# Antibody Fv edits against an OmpR/PhoB-type domain

The target is an OmpR/PhoB-type domain-containing protein from Flavobacteriia.

Target sequence: MPKKEFELLSLLSSKPDKVFKREKIMEKVWGEKVIVGDRTIDVHIRKLREKIGDKYFKTIKGVGYKFIIEE

Starting Fv, numbered sequentially along each chain: VH: EVQLQESGPSLVKPSQTLSLTCSVTGVSITSVSQNWIRKFPGNKFEYMGYITDDGNLNYNPSLKSRISFTRDTSKNQFYLKLNSVTTEDTATYYCAIRRVRIWGAGTTVTVSS VL: DVVMTQSPVSLPVSLGDQASISCRSSQSFVLLVLLTLHHWFLQKPGQSPKLLIYKLSNRASGVPDRFSGSGSGTDFTFKISRVEAEDLGVYFCFQNFFLPSTFGGGTKLEIK

Here is the predicted structure of the unmutated complex.
Amino acid sequence: MPKKEFELLSLLSSKPDKVFKREKIMEKVWGEKVIVGDRTIDVHIRKLREKIGDKYFKTIKGVGYKFIIEE
Amino acid sequence: EVQLQESGPSLVKPSQTLSLTCSVTGVSITSVSQNWIRKFPGNKFEYMGYITDDGNLNYNPSLKSRISFTRDTSKNQFYLKLNSVTTEDTATYYCAIRRVRIWGAGTTVTVSS
Amino acid sequence: DVVMTQSPVSLPVSLGDQASISCRSSQSFVLLVLLTLHHWFLQKPGQSPKLLIYKLSNRASGVPDRFSGSGSGTDFTFKISRVEAEDLGVYFCFQNFFLPSTFGGGTKLEIK
């Protein structure tokens, strides 16, 4: 698993059911001084979904992402 | 009470398509995941794949070329098709929802000429 | 695929004995939250599987406190403190994190 994908998983899974806003995800995973687009998060989420499935990642439209353990 | 019931043929000939239906009562399939699992003779389970509450599909790679899932939310039913069956597909087929929390009773399918 | 290896395959016991079943994963669950995606089922003859332990160590509703689960990394354990006749059947571990989700090969709990 690539380093940034693991860091994203670790962040989201550290507080299940918490909605992490896109700006916080960028800050925590890529850092405050790195200028990357919102598409970077979406690409990494897609790669995680390919590896562990889409059942654990909910997109909160216009806000960010959360990790869910149970339905 | 939430209940699941599998239905379909008990006998299928090699090279044919196996089609199964899971009928759900007590909860809408749009609010839960839909899952298919089979158990071979000898106590070996295989998780076949799932449909998310939003309708997204995931198939076990071992079955990817032969399997398809569909659903009908108006009938509260979801479906399995497995193409080109062989005797190795002889198993008890289970549907499940809320991932693997709630299971149907299972339906035994024999593939034999 | 992640292989879940159960031992023993068959576990003959006397009523009242303690029983212990091992499940080993071919991949490590390195994040603690991922351990919650490990479960245990019991299947009795002629019945569908029944969830006993979910999220590593939580008993499902109606499951007696003589049943317990634990584990970390690659190693998971299921225990029955005092076996009763109603506990007989085949026990399966299950992982629901790595794709595809996989079951262990089963452990048959039976009377000596």

All structures and binding changes are a model's predictions, not measurements.

## Heavy D53Q and light S101Q

Heavy D53Q (CDR-H2) with light S101Q (CDR-L3) scores about level with the starting design and is not kept. Heavy Asp53 loses its salt bridge to target Lys58, light Ser101 its hydrogen bond to target Lys55, and heavy Tyr50 its hold on target Asp54 and Lys55. The contacts do not explain why this costs so little.

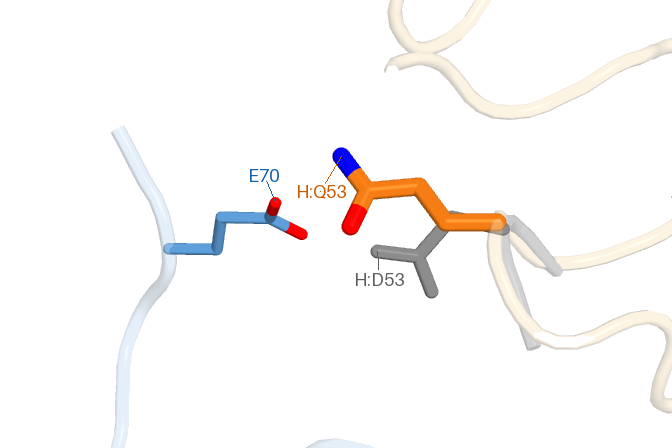
Heavy D53Q near target Glu70, with the old binder laid onto the new pose, the old side chain gray, the new orange and the target blue. Dashes in these pictures mark polar contacts in a single prediction; a bond that most other predictions lack is treated as absent in the text.

## Light L31F/L99W

Light L31F/L99W leaves computed binding about the same and is set aside. In CDR-L1, Phe31 gives up leucine's packing against target Phe6, Leu9 and Ser10. In CDR-L3, Trp99 still meets target Ile52 and Gly53 and, in a shifted pose, adds a backbone hydrogen bond to Lys51, which may compensate.

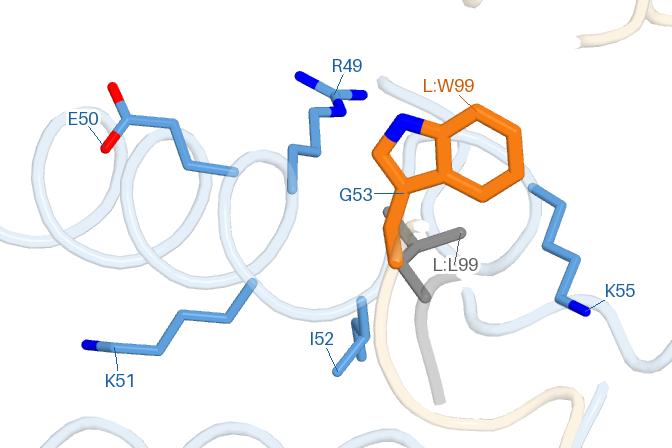
Light L99W beside target Arg49 to Gly53 and Lys55.

## Heavy S33E and light L37F

With heavy S33E (CDR-H1) and light L37F (CDR-L1), the modelled interaction holds steady, so the starting design stays. Heavy Glu33 forms a salt bridge with target Lys55, but trades serine's side-chain hydrogen bond to target Glu71 for a close like charge. Light Phe37 extends packing from target Tyr56 to Phe67 and Ile69. Gains and losses may cancel.

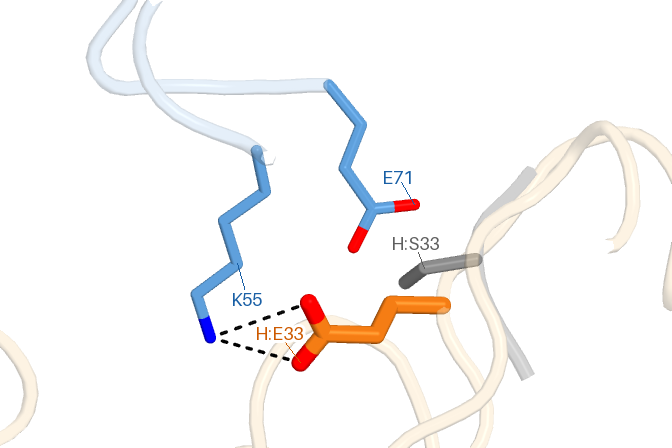
Heavy S33E with target Lys55 and Glu71.

## Light N96E/S101Y

Light N96E/S101Y, in CDR-L3, scores far above the start and becomes the best design so far. Glu96 replaces asparagine's hydrogen bond to target Lys55 with a salt bridge. Tyr101 exchanges serine's hydrogen bond to that lysine for packing against it, and bonds to the target Ile52 backbone. Heavy Arg99 leaves Lys55. Offering the lysine both an opposite charge and a ring plausibly explains the gain, though neither edit is isolated.

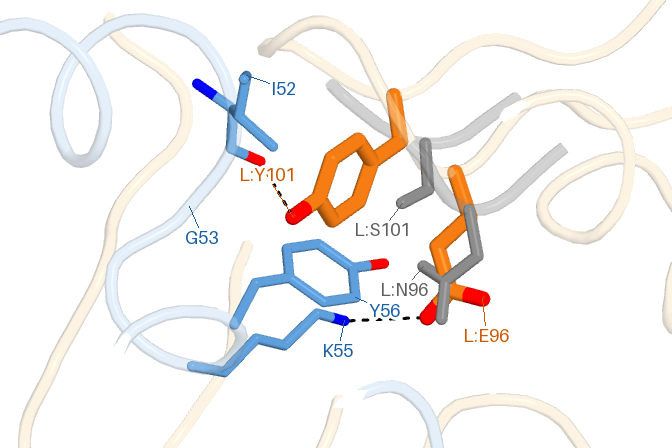
Light N96E/S101Y with target Ile52, Gly53, Lys55 and Tyr56.

## Heavy Y50Q and light V33H

Heavy Y50Q (CDR-H2) with light V33H (CDR-L1) sends computed binding sharply down, and the mutant cannot be placed reliably. Before the edits, heavy Tyr50 hydrogen-bonds to target Asp54 and lies against Asp54 and Lys55, while light Val33 has no stable contact. Losing the tyrosine is therefore the likelier cause.

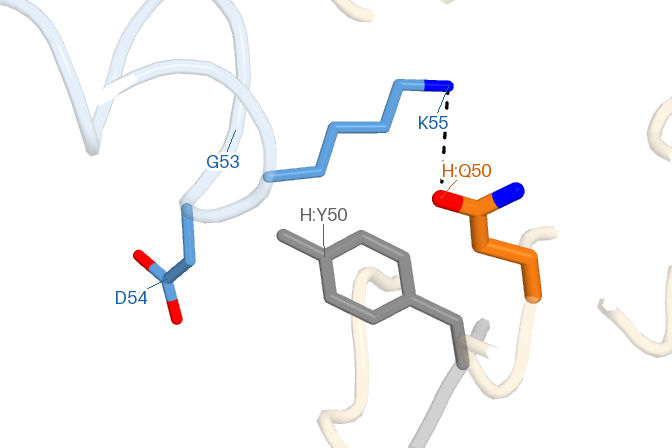
Heavy Y50Q with target Gly53, Asp54 and Lys55.

## Light L37M/F97M

Light L37M/F97M roughly matches the best design so far and is not adopted. Met37 keeps target Tyr56 and adds Ile69. In CDR-L3, Met97 only grazes the target, whereas phenylalanine rests against its Leu9 and Ile52. One hydrophobic contact may offset another.

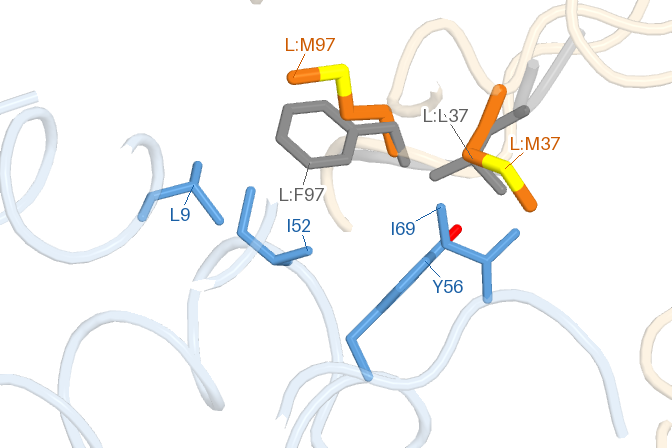
Light L37M/F97M with target Leu9, Ile52, Tyr56 and Ile69.

## Light V30P/L35P

Light V30P/L35P, in CDR-L1, is predicted to improve binding and is carried forward with N96E/S101Y. Pro30 retains valine's contact with target Phe6, although light Leu31 loses its own. Pro35 reaches target Ile69, where leucine had no lasting contact. The added packing may help, as may a loop stiffened by prolines.

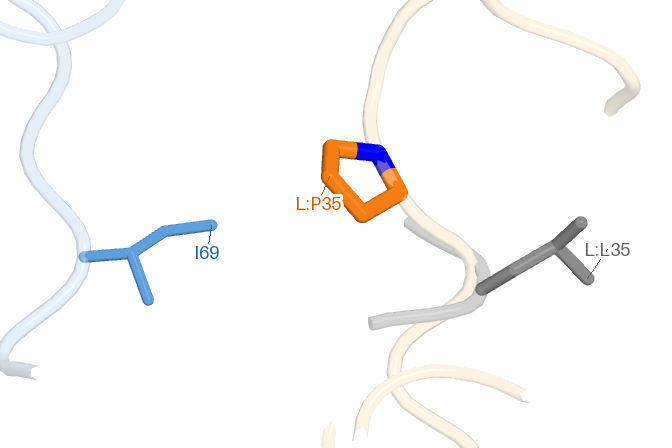
Light L35P with target Ile69.

## Light T36L/F97L

Light T36L/F97L makes little difference to computed binding and is dropped. Leu36 in CDR-L1 gains a contact with target Ile69 that threonine lacks, while the smaller Leu97 keeps target Ile52 but loses Leu9. Nonpolar contact appears to be redistributed without net benefit.

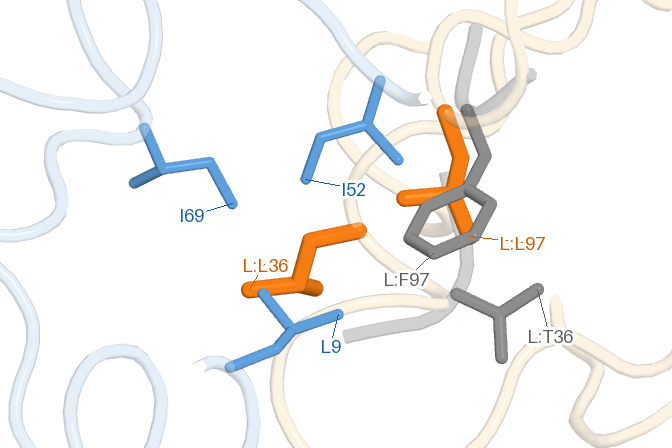
Light T36L/F97L with target Leu9, Ile52 and Ile69.

## Heavy S33Y/R98S

With heavy S33Y/R98S, the modelled interface deteriorates. Tyr33 leans on target Lys55 but forfeits serine's hydrogen bonds to target Glu70. In CDR-H3, Ser98 loses arginine's packing against Glu70 and its bond to the target Glu71 backbone. Both edits remove contacts with the target's acidic end, so either could be responsible.

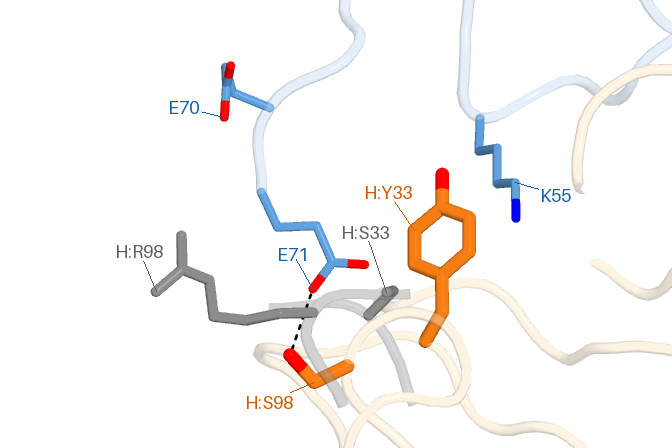
Heavy S33Y/R98S with target Lys55, Glu70 and Glu71.

## Light L31R/L34P

The CDR-L1 mutant light L31R/L34P scores below the best design so far. Position 31 has no persistent contact before or after. Leu34 lies against target Ser13 and Phe67, whereas Pro34 merely brushes target Ser13 and Ser14, suggesting that proline is too short here or bends the loop unfavorably.

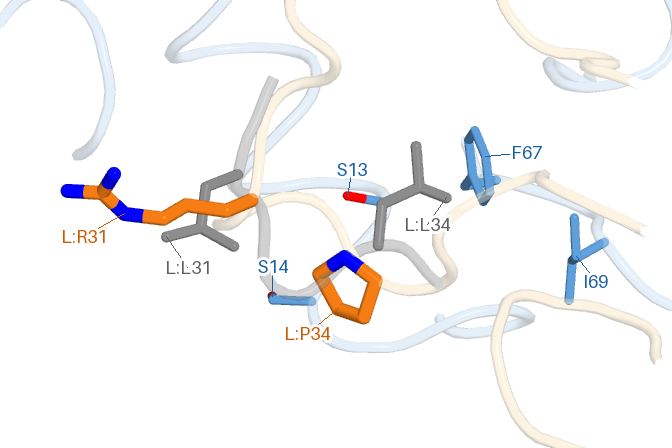
Light L31R/L34P with target Ser13, Ser14, Phe67 and Ile69.

## Heavy Y50H and light Y101L

Heavy Y50H with light Y101L makes the modelled interaction much weaker. Neither replacement keeps the tyrosines' contacts with target Ile52, Asp54 and Lys55. The pose shifts, and light Glu96 loses its salt bridge to Lys55. The two rings probably help hold that lysine in place, but their shares cannot be separated.

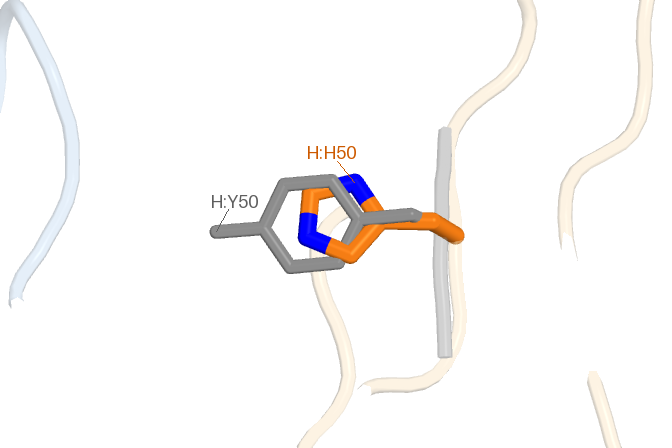
Heavy Y50H, with the old binder laid onto the new pose and no target residue close enough to draw.

## Light F97L/L99Y

For light F97L/L99Y, computed binding goes down steeply. Leu97 again loses target Leu9. Tyr99 keeps the backbone bond to target Lys51 but loses leucine's packing along Lys51, Ile52 and Gly53. Because F97L is tolerated alongside T36L, suspicion falls on L99Y. Lost packing fits better than bulk alone, since tryptophan packs here without evident cost in the starting design.

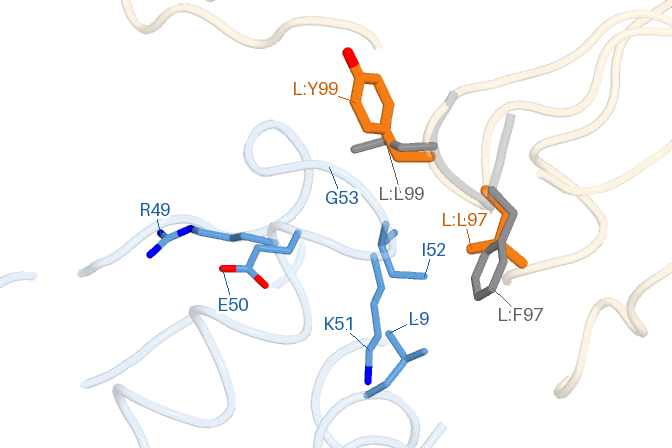
Light F97L/L99Y with target Leu9 and Arg49 to Gly53.

## Heavy S33H and light F97L

Heavy S33H with light F97L leaves predicted binding essentially unchanged and is not retained. Heavy His33 exchanges serine's bonds to target Glu70 for packing against Lys55 and Glu71 and a backbone hydrogen bond to Glu71, apparently an even trade. Light Leu97 again holds only target Ile52.

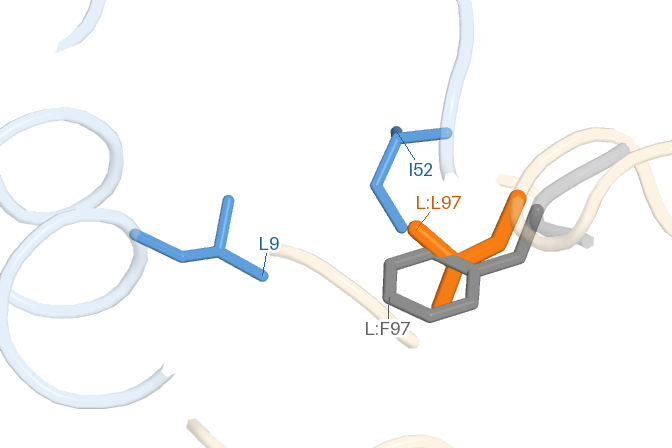
Light F97L with target Leu9 and Ile52.

## Heavy S31T/S33R

Heavy S31T/S33R, in CDR-H1, is predicted to impair binding severely. Ser31's faint contact and Ser33's hydrogen bonds with target Glu70 vanish, the pose moves, and heavy Tyr50 parts from target Asp54. A long, positive arginine may be unwelcome near target Lys55, although S31T could contribute.

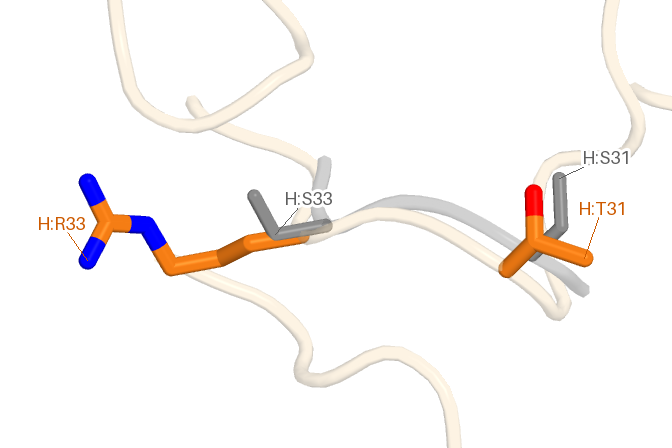
Heavy S31T/S33R, with the old binder laid onto the new pose and no target residue near enough to show.

## Heavy S33Y and light Y54F

Heavy S33Y with the framework edit light Y54F weakens the modelled interaction. Heavy Tyr33 trades the bonds to target Glu70 for contacts with Lys55 and Glu71, and light Phe54 loses tyrosine's marginal touch on Glu71. The tolerated His33 makes similar contacts, so these do not fully explain the decline.

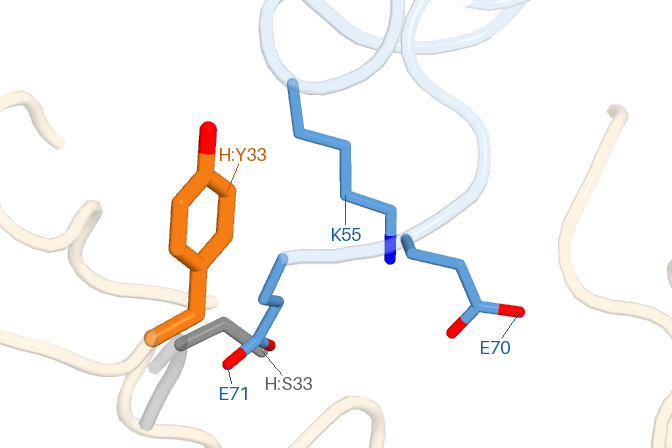
Heavy S33Y with target Lys55, Glu70 and Glu71.

## Light V30P/L35P/N96E/S101Y

The best design overall carries light V30P/L35P/N96E/S101Y with an unchanged heavy chain. It scores far above the start, and its interface is predicted with confidence.

Final sequence: VH: EVQLQESGPSLVKPSQTLSLTCSVTGVSITSVSQNWIRKFPGNKFEYMGYITDDGNLNYNPSLKSRISFTRDTSKNQFYLKLNSVTTEDTATYYCAIRRVRIWGAGTTVTVSS VL: DVVMTQSPVSLPVSLGDQASISCRSSQSFPLLVLPTLHHWFLQKPGQSPKLLIYKLSNRASGVPDRFSGSGSGTDFTFKISRVEAEDLGVYFCFQEFFLPYTFGGGTKLEIK

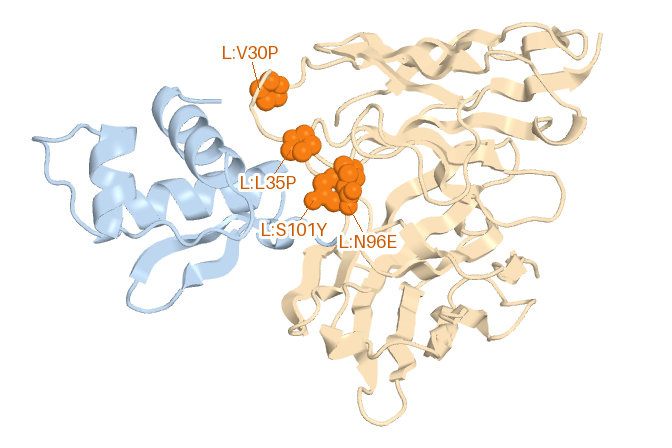
The final complex, with the target pale blue, the binder pale orange and the changed side chains as orange spheres.

## What the target wants from a binder

The predictions chiefly favor surrounding target Lys55 with an acid at light 96 and tyrosines at light 101 and heavy 50, which also hydrogen-bond to target Ile52 and Asp54, respectively. They favor nonpolar packing nearby: light Leu99 along target Lys51 to Gly53, and light Pro30, Leu34 and Pro35 against target Phe6, Phe67 and Ile69. Target Glu70 and Glu71 suit hydrogen-bond donors and positive charges, supplied by heavy Ser33, Arg98, Arg99 and Arg101 and light Lys55. Light 37 and 97 tolerate some other hydrophobic side chains.

Although every edit is judged within a pair, the predictions argue against replacing the two tyrosines, and against arginine or tyrosine at heavy 33, tyrosine at light 99 and proline at light 34.